Engineer: What surface of the target does the binder cover?

Analyst: A patch of helices and adjoining loops, mixing hydrophobic and charged side chains, on an HTH cro/C1-type domain-containing protein from Eubacteriales. Every structure and binding outcome here comes from computation, not experiment.

Engineer: The target sequence is: MERFGVKLRQLREDKGLTQQEFASLLDMNRATISHYESNLSYPCADVLVKMANFFHVSVDQLLGRSGISVDVFDGLTEEQIQSVQEIMRQYRDMNHRLSQYEHSHCES

The starting nanobody is: DVQLQESGGGLVQAGGSLRLSCAASGSILGFNVVGWWRQAPGKEREFVARIFNNRDIGLADSVKGRFTISIDSAENTLALQMNRLKPEDTAVYYCFALGRRLYWGQGTQVTVSS

A model of the two together, with the target as the first chain:
């Protein structure tokens, strides 16, 4: 948890957001964000998940448990990111459907 | 490169309505957050409204009940419907989109006369 405040600040600054801007986007007070970044308080699980989704990182990365922040889209343009996300969605849909077939056949 | 272009600003009397539009060069639905900020002369930039993950709407307290934010996916635009406008709403309104970076439009002037 000591690394959380530093990690949060780093992620926010990498997006070019002030504390006020970030707080506004999350429907929170700037003071609350300041307290999180200074390790004076810690967000509840719902807020952690919201932050992780906001930054496109896992909760473990946000908490500093992996030791580094990995942006899987680092080096890609916005257009490339949108294309990759759509391809991933399509593969996940296909795999989900395939898993349903295998499960049904095996249990029958 | 993301390009954002606002339109729909202008002069309106207090109590009136305006609808702002923001066109994006990429898919508007592909951004984590899209929304509107505003800045009055000599003041700091102020949050107005945003949509998070294309479904979670947040509005500033000063505009709740008067402003509505929406995405028109067919037109690939972000809209801000502004009703019951007040002189205090006078500002340059900026569309923004958050992806890998925070992207801003050029702004559109909204002036509300008393």

Numbering runs sequentially along each chain, without an antibody scheme. What does N32Q in CDR1 do?

Analyst: The starting design has no reliable pose, so Asn32 has no assignable partner. The change is predicted to be harmless. The longer amide leaves the pose unsettled, and the start remains the reference, our best design so far.

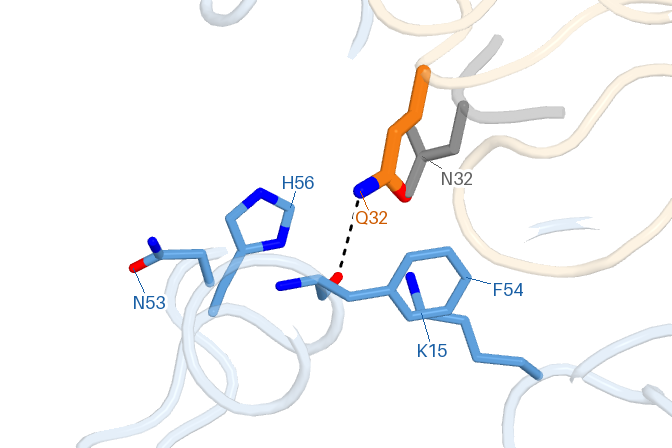
N32Q near target Lys15, Asn53, Phe54 and His56, with the old side chain gray, the new one orange and target residues blue. Throughout, dashed lines are the polar contacts of just the one model drawn; some don't hold up in repeat predictions, and the text doesn't count them.

Engineer: What about R101H in CDR3?

Analyst: Arg101 has no known partner either. Predicted affinity is essentially unchanged, and with the binding mode still uncertain, we keep the reference.

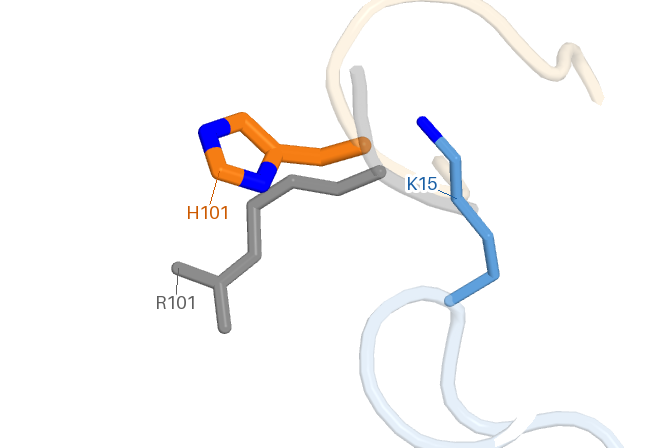
R101H near target Lys15, with the old binder laid onto the new pose.

Engineer: Suppose N53G and D56S in CDR2 come with G99S in CDR3.

Analyst: None of the old residues has dependable contacts. Together the changes give a predicted loss, and no clear pose emerges to explain it.

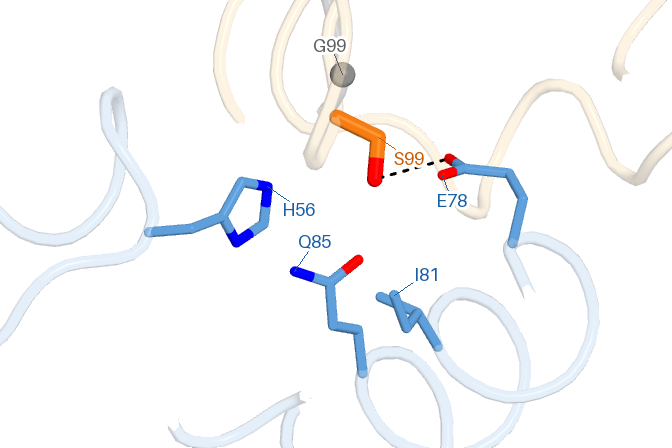
G99S with target His56, Glu78, Ile81 and Gln85.

Engineer: And N32Q paired with R100E in CDR3?

Analyst: Like Asn32, Arg100 has no established contact. Predicted affinity decreases. Since N32Q alone is neutral, suspicion falls on the charge reversal in this background, though there is no trustworthy pose to say why.

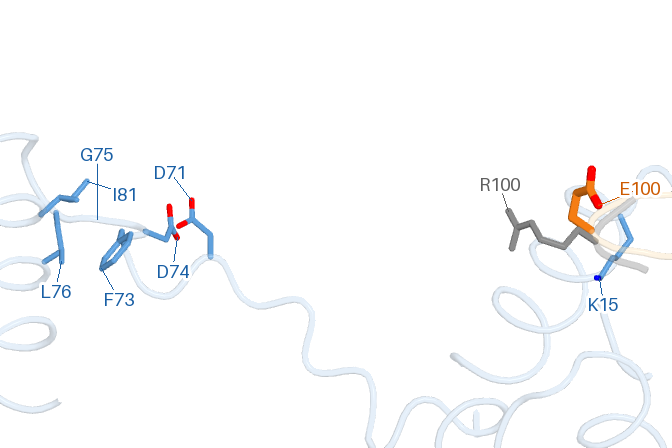
R100E with target residues including Lys15, Asp71, Phe73 and Asp74.

Engineer: How does L102A in CDR3 fare?

Analyst: Leu102 has no defined partner. Shortening it brings a large predicted gain and a new reference. A pose now emerges, with Ala102 against target Leu17 and its backbone hydrogen-bonded to that of target Lys15. The small methyl probably lets the main chains approach where leucine gets in the way.

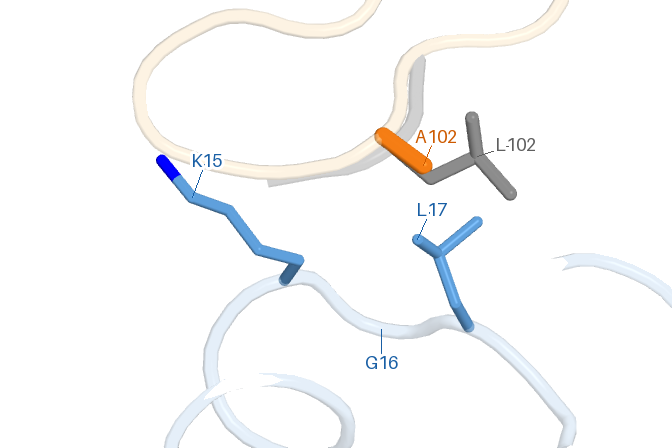
L102A beside target Lys15, Gly16 and Leu17, with the old binder laid onto the new pose.

Engineer: What does N32Q do in this background?

Analyst: Asn32 now hydrogen-bonds to the target's Phe54 backbone and to His56, which it also leans on. The change is again predicted to be harmless, and the reference stands. Gln32 keeps the backbone bond and the packing but loses the His56 bond. Binder Phe52 trades target Asn53 for Leu25, while binder Val33 and Arg50 each give up a contact. This site appears to tolerate some rearrangement.

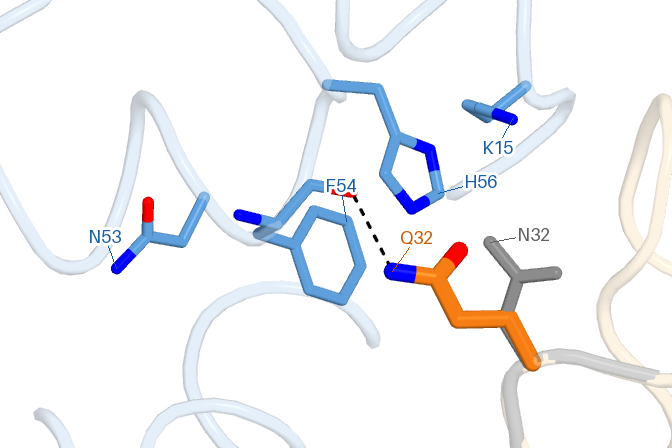
N32Q beside target Lys15, Asn53, Phe54 and His56, with the old binder laid onto the new pose.

Engineer: Take F52W in CDR2 with R100E and R101K.

Analyst: Phe52 rests on target Lys50, Asn53 and Phe54. Arg100 grazes target Asp14 and Lys15, and Arg101 lies against Lys15. The set is predicted to be helpful and becomes the reference. Trp52 adds target Leu26, Glu100 and Lys101 keep their predecessors' contacts, and Ala102 slips off Leu17. The broader ring may cover more hydrophobic surface, and less positive charge may suit Lys15, but this step cannot separate those effects.

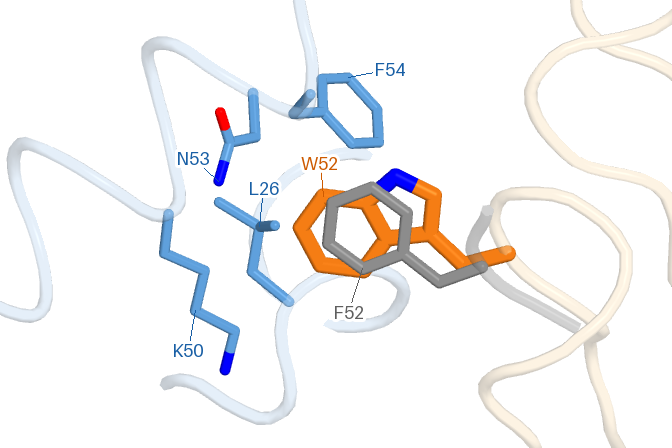
F52W among target Leu26, Lys50, Asn53 and Phe54.

Engineer: What happens with N32Y, R50M in CDR2 and L98S in CDR3?

Analyst: Asn32 holds target Phe54 and His56. Arg50 lies against target Leu25 and hydrogen-bonds to its backbone, while Leu98 nestles among target Lys15, Leu17 and Phe54. Predicted affinity decreases sharply, and the pose becomes unreliable. Methionine cannot donate arginine's hydrogen bond, serine offers little hydrophobic surface, and tyrosine adds bulk, so any of them could contribute.

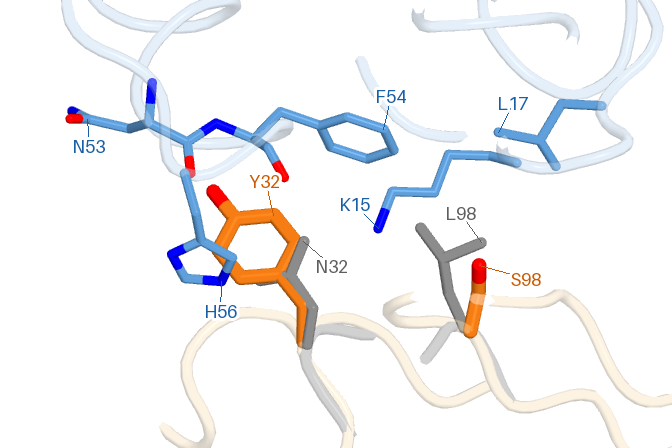
N32Y and L98S laid onto the earlier pose, near target Lys15, Leu17, Asn53, Phe54 and His56.

Engineer: How about N53W, G99T and E100D?

Analyst: Binder Asn53 brushes target His56, Gly99 hydrogen-bonds through its backbone to target Lys15, and Glu100 skims target Asp14 and Lys15. The result is a predicted loss. Trp53 packs against His56 and bonds to the backbone of the target's own Asn53, Trp52 gains a bond to the Leu25 backbone, and Thr99 and Asp100 keep the earlier contacts. However, binder Asn32 loses His56 and binder Trp104 leaves target Glu21. The new ring may displace a more useful partner of His56, though no change is isolated.

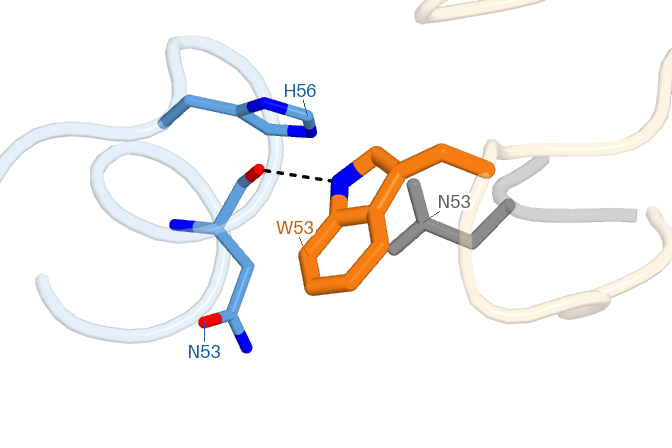
Binder change N53W beside target Asn53 and His56.

Engineer: What does W52N do alone?

Analyst: Trp52 spans target Leu26, Lys50, Asn53 and Phe54. Replacing it is predicted to be very harmful. Asn52 makes no lasting contact and the pose shifts, although Ala102 regains target Leu17. A small polar amide probably cannot stand in for a broad ring on this largely nonpolar surface.

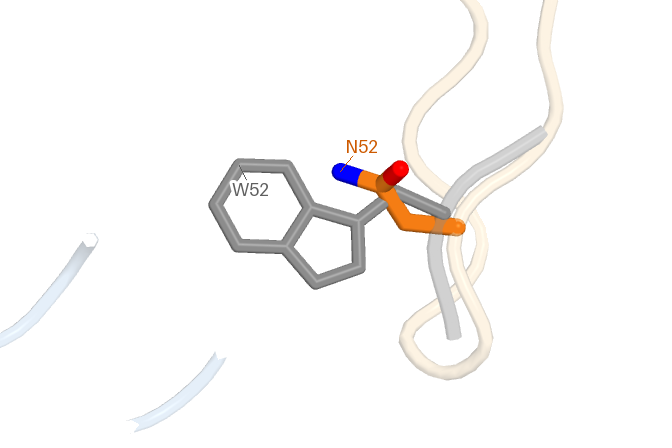
W52N, with the old binder laid onto the new pose and no target residue close enough to draw.

Engineer: And F96Y, at the base of CDR3?

Analyst: Phe96 sits against target Leu17 and Leu25. Adding a hydroxyl causes a large predicted loss, with no dependable pose. The leucine side chains offer it no hydrogen-bond partner, and there may be no room for it.

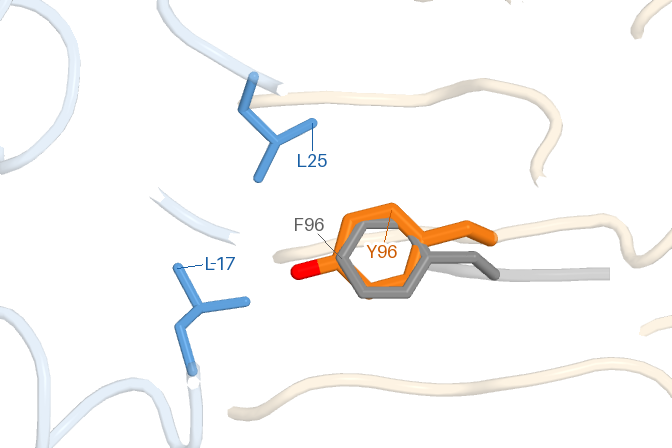
F96Y beside target Leu17 and Leu25.

Engineer: Target Lys15 is positive. What does A102D do next to it?

Analyst: Ala102 meets Lys15 backbone to backbone. Predicted affinity decreases steeply, and the pose is no longer credible. Aspartate likely crowds that close approach, as leucine seems to, and may bury a charge near target Leu17. A nearby lysine does not guarantee a salt bridge.

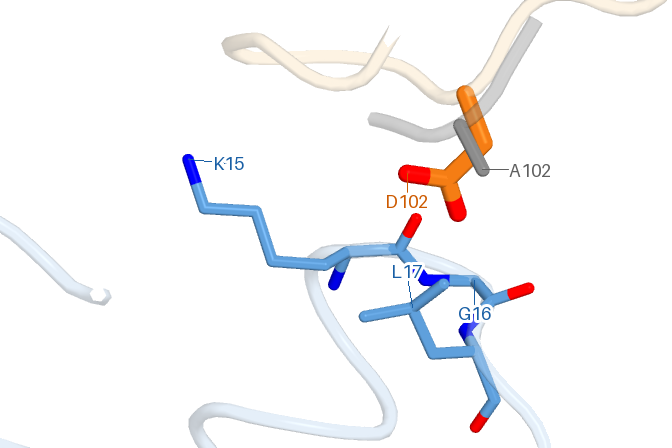
A102D laid onto the earlier pose, near target Lys15, Gly16 and Leu17.

Engineer: What about N53T with E100D?

Analyst: Binder Asn53 and Glu100 only graze the target, at His56 and at Asp14 and Lys15 respectively. The pair is predicted to be harmful. Thr53 has no steady partner, Asp100 stays peripheral, and binder Arg50 gains a salt bridge to target Asp27. These contacts don't explain the loss. E100D appears in the N53W step too, but never alone.

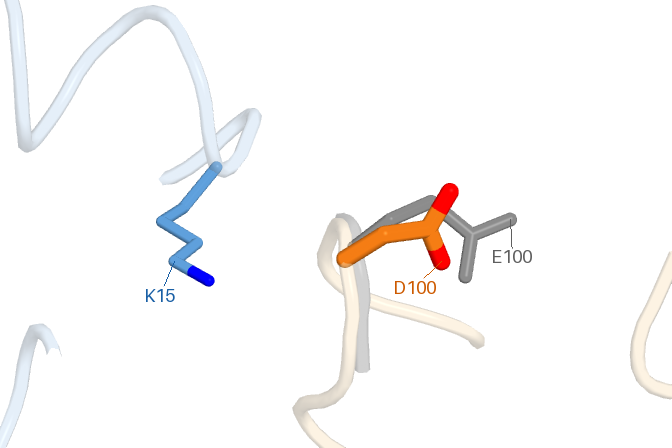
E100D near target Lys15.

Engineer: How does L98Y turn out?

Analyst: Leu98 fills the space among target Lys15, Leu17 and Phe54. Tyrosine there gives a large predicted loss and leaves the binding mode undefined. Its long, rigid ring probably fits poorly in a hollow suited to a branched aliphatic side chain.

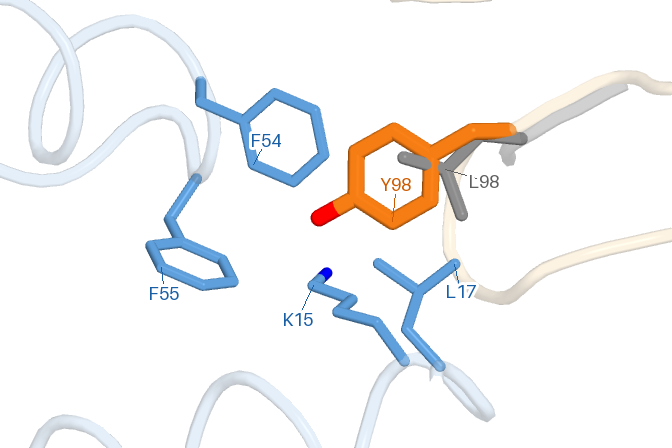
L98Y laid out among target Lys15, Leu17, Phe54 and Phe55.

Engineer: Suppose W52F is combined with F96P.

Analyst: Trp52 covers the patch around target Leu26 and Phe54, and Phe96 covers target Leu17 and Leu25. This is predicted to be very harmful, and no reliable pose remains. Phe52 is compatible with a pose in an earlier reference, so proline is the likelier cause: it removes the ring and may distort the strand leading into CDR3.

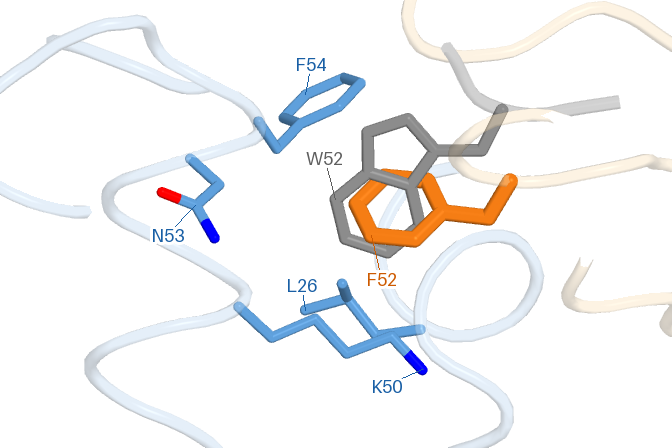
W52F among target Leu26, Lys50, Asn53 and Phe54.

Engineer: What do N32D and V33I do in CDR1?

Analyst: Asn32 bonds to the target's Phe54 backbone and His56, and Val33 touches Phe54. Predicted affinity increases, making this the reference. Asp32 keeps its bond and packing with His56 but gives up the backbone bond, while Ile33 reaches target Leu25 as well as Phe54. The extra carbon may fill a hydrophobic gap, and a carboxylate may suit histidine, but neither change can claim the gain alone.

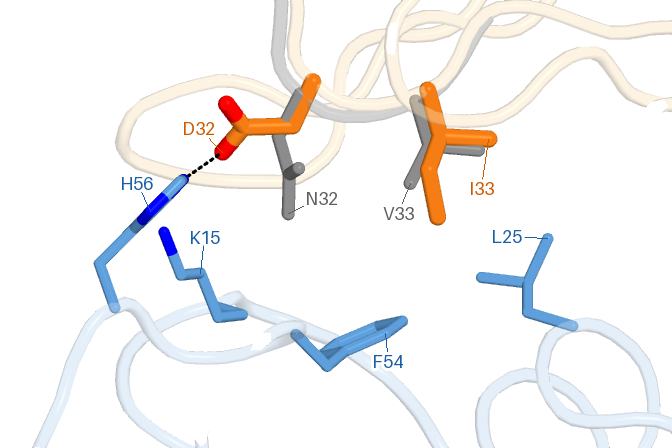
N32D and V33I near target Lys15, Leu25, Phe54 and His56.

Engineer: And R50S, W52A and A102Y together?

Analyst: Arg50 holds target Leu25, Trp52 now rests on target Leu26, Lys50 and Phe54, and Ala102 pairs with the target's Lys15 backbone. A large predicted loss follows, with no convincing pose. Stripping the long CDR2 side chains and enlarging position 102 could each be responsible.

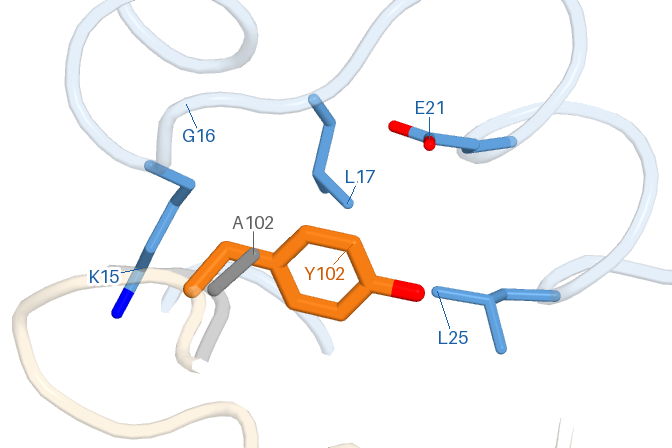
A102Y with target Lys15, Gly16, Leu17, Glu21 and Leu25.

Engineer: Which design comes out best overall?

Analyst: The one carrying N32D, V33I, F52W, R100E, R101K and L102A. It shows a large predicted gain over the start, with moderate confidence in the modelled interface.

Its sequence is: DVQLQESGGGLVQAGGSLRLSCAASGSILGFDIVGWWRQAPGKEREFVARIWNNRDIGLADSVKGRFTISIDSAENTLALQMNRLKPEDTAVYYCFALGEKAYWGQGTQVTVSS

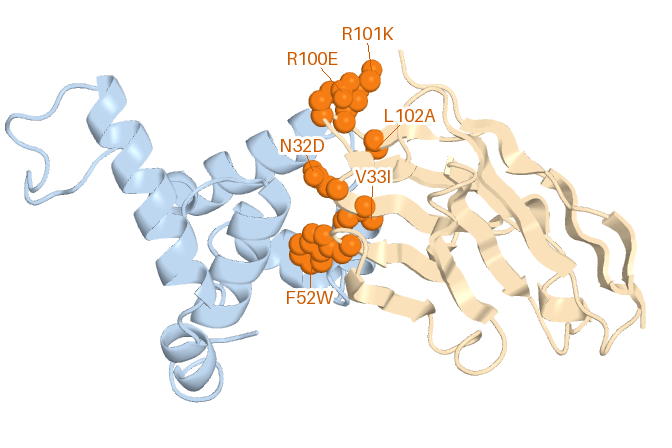
The final complex, with the target pale blue, the binder pale orange and side chains that differ from the start as orange spheres.

Engineer: So what does this target want from a binder?

Analyst: The predictions favor close-fitting hydrophobic cover for target Leu17, Leu25, Leu26 and Phe54. On the binder, that means phenylalanine at 96, leucine at 98 and a broad aromatic at 52, supported by Ile33. They also favor alanine at 102, where the backbone, like that of Gly99, hydrogen-bonds to target Lys15.

Around that core, binder Asp32 bonds to target His56, Arg50 bonds to the Leu25 backbone, and Lys101 lies against Lys15. The framework contributes too, though no step probes it: Arg45 forms a salt bridge with target Glu21, while Trp37, Phe47 and Trp104 pack along the helix bearing Glu21 and Ser24.

The predictions argue against leucine or aspartate at 102, tyrosine at 96 or 98, and a small polar residue at 52. Here, added contacts count for little in the predictions unless the existing fit survives.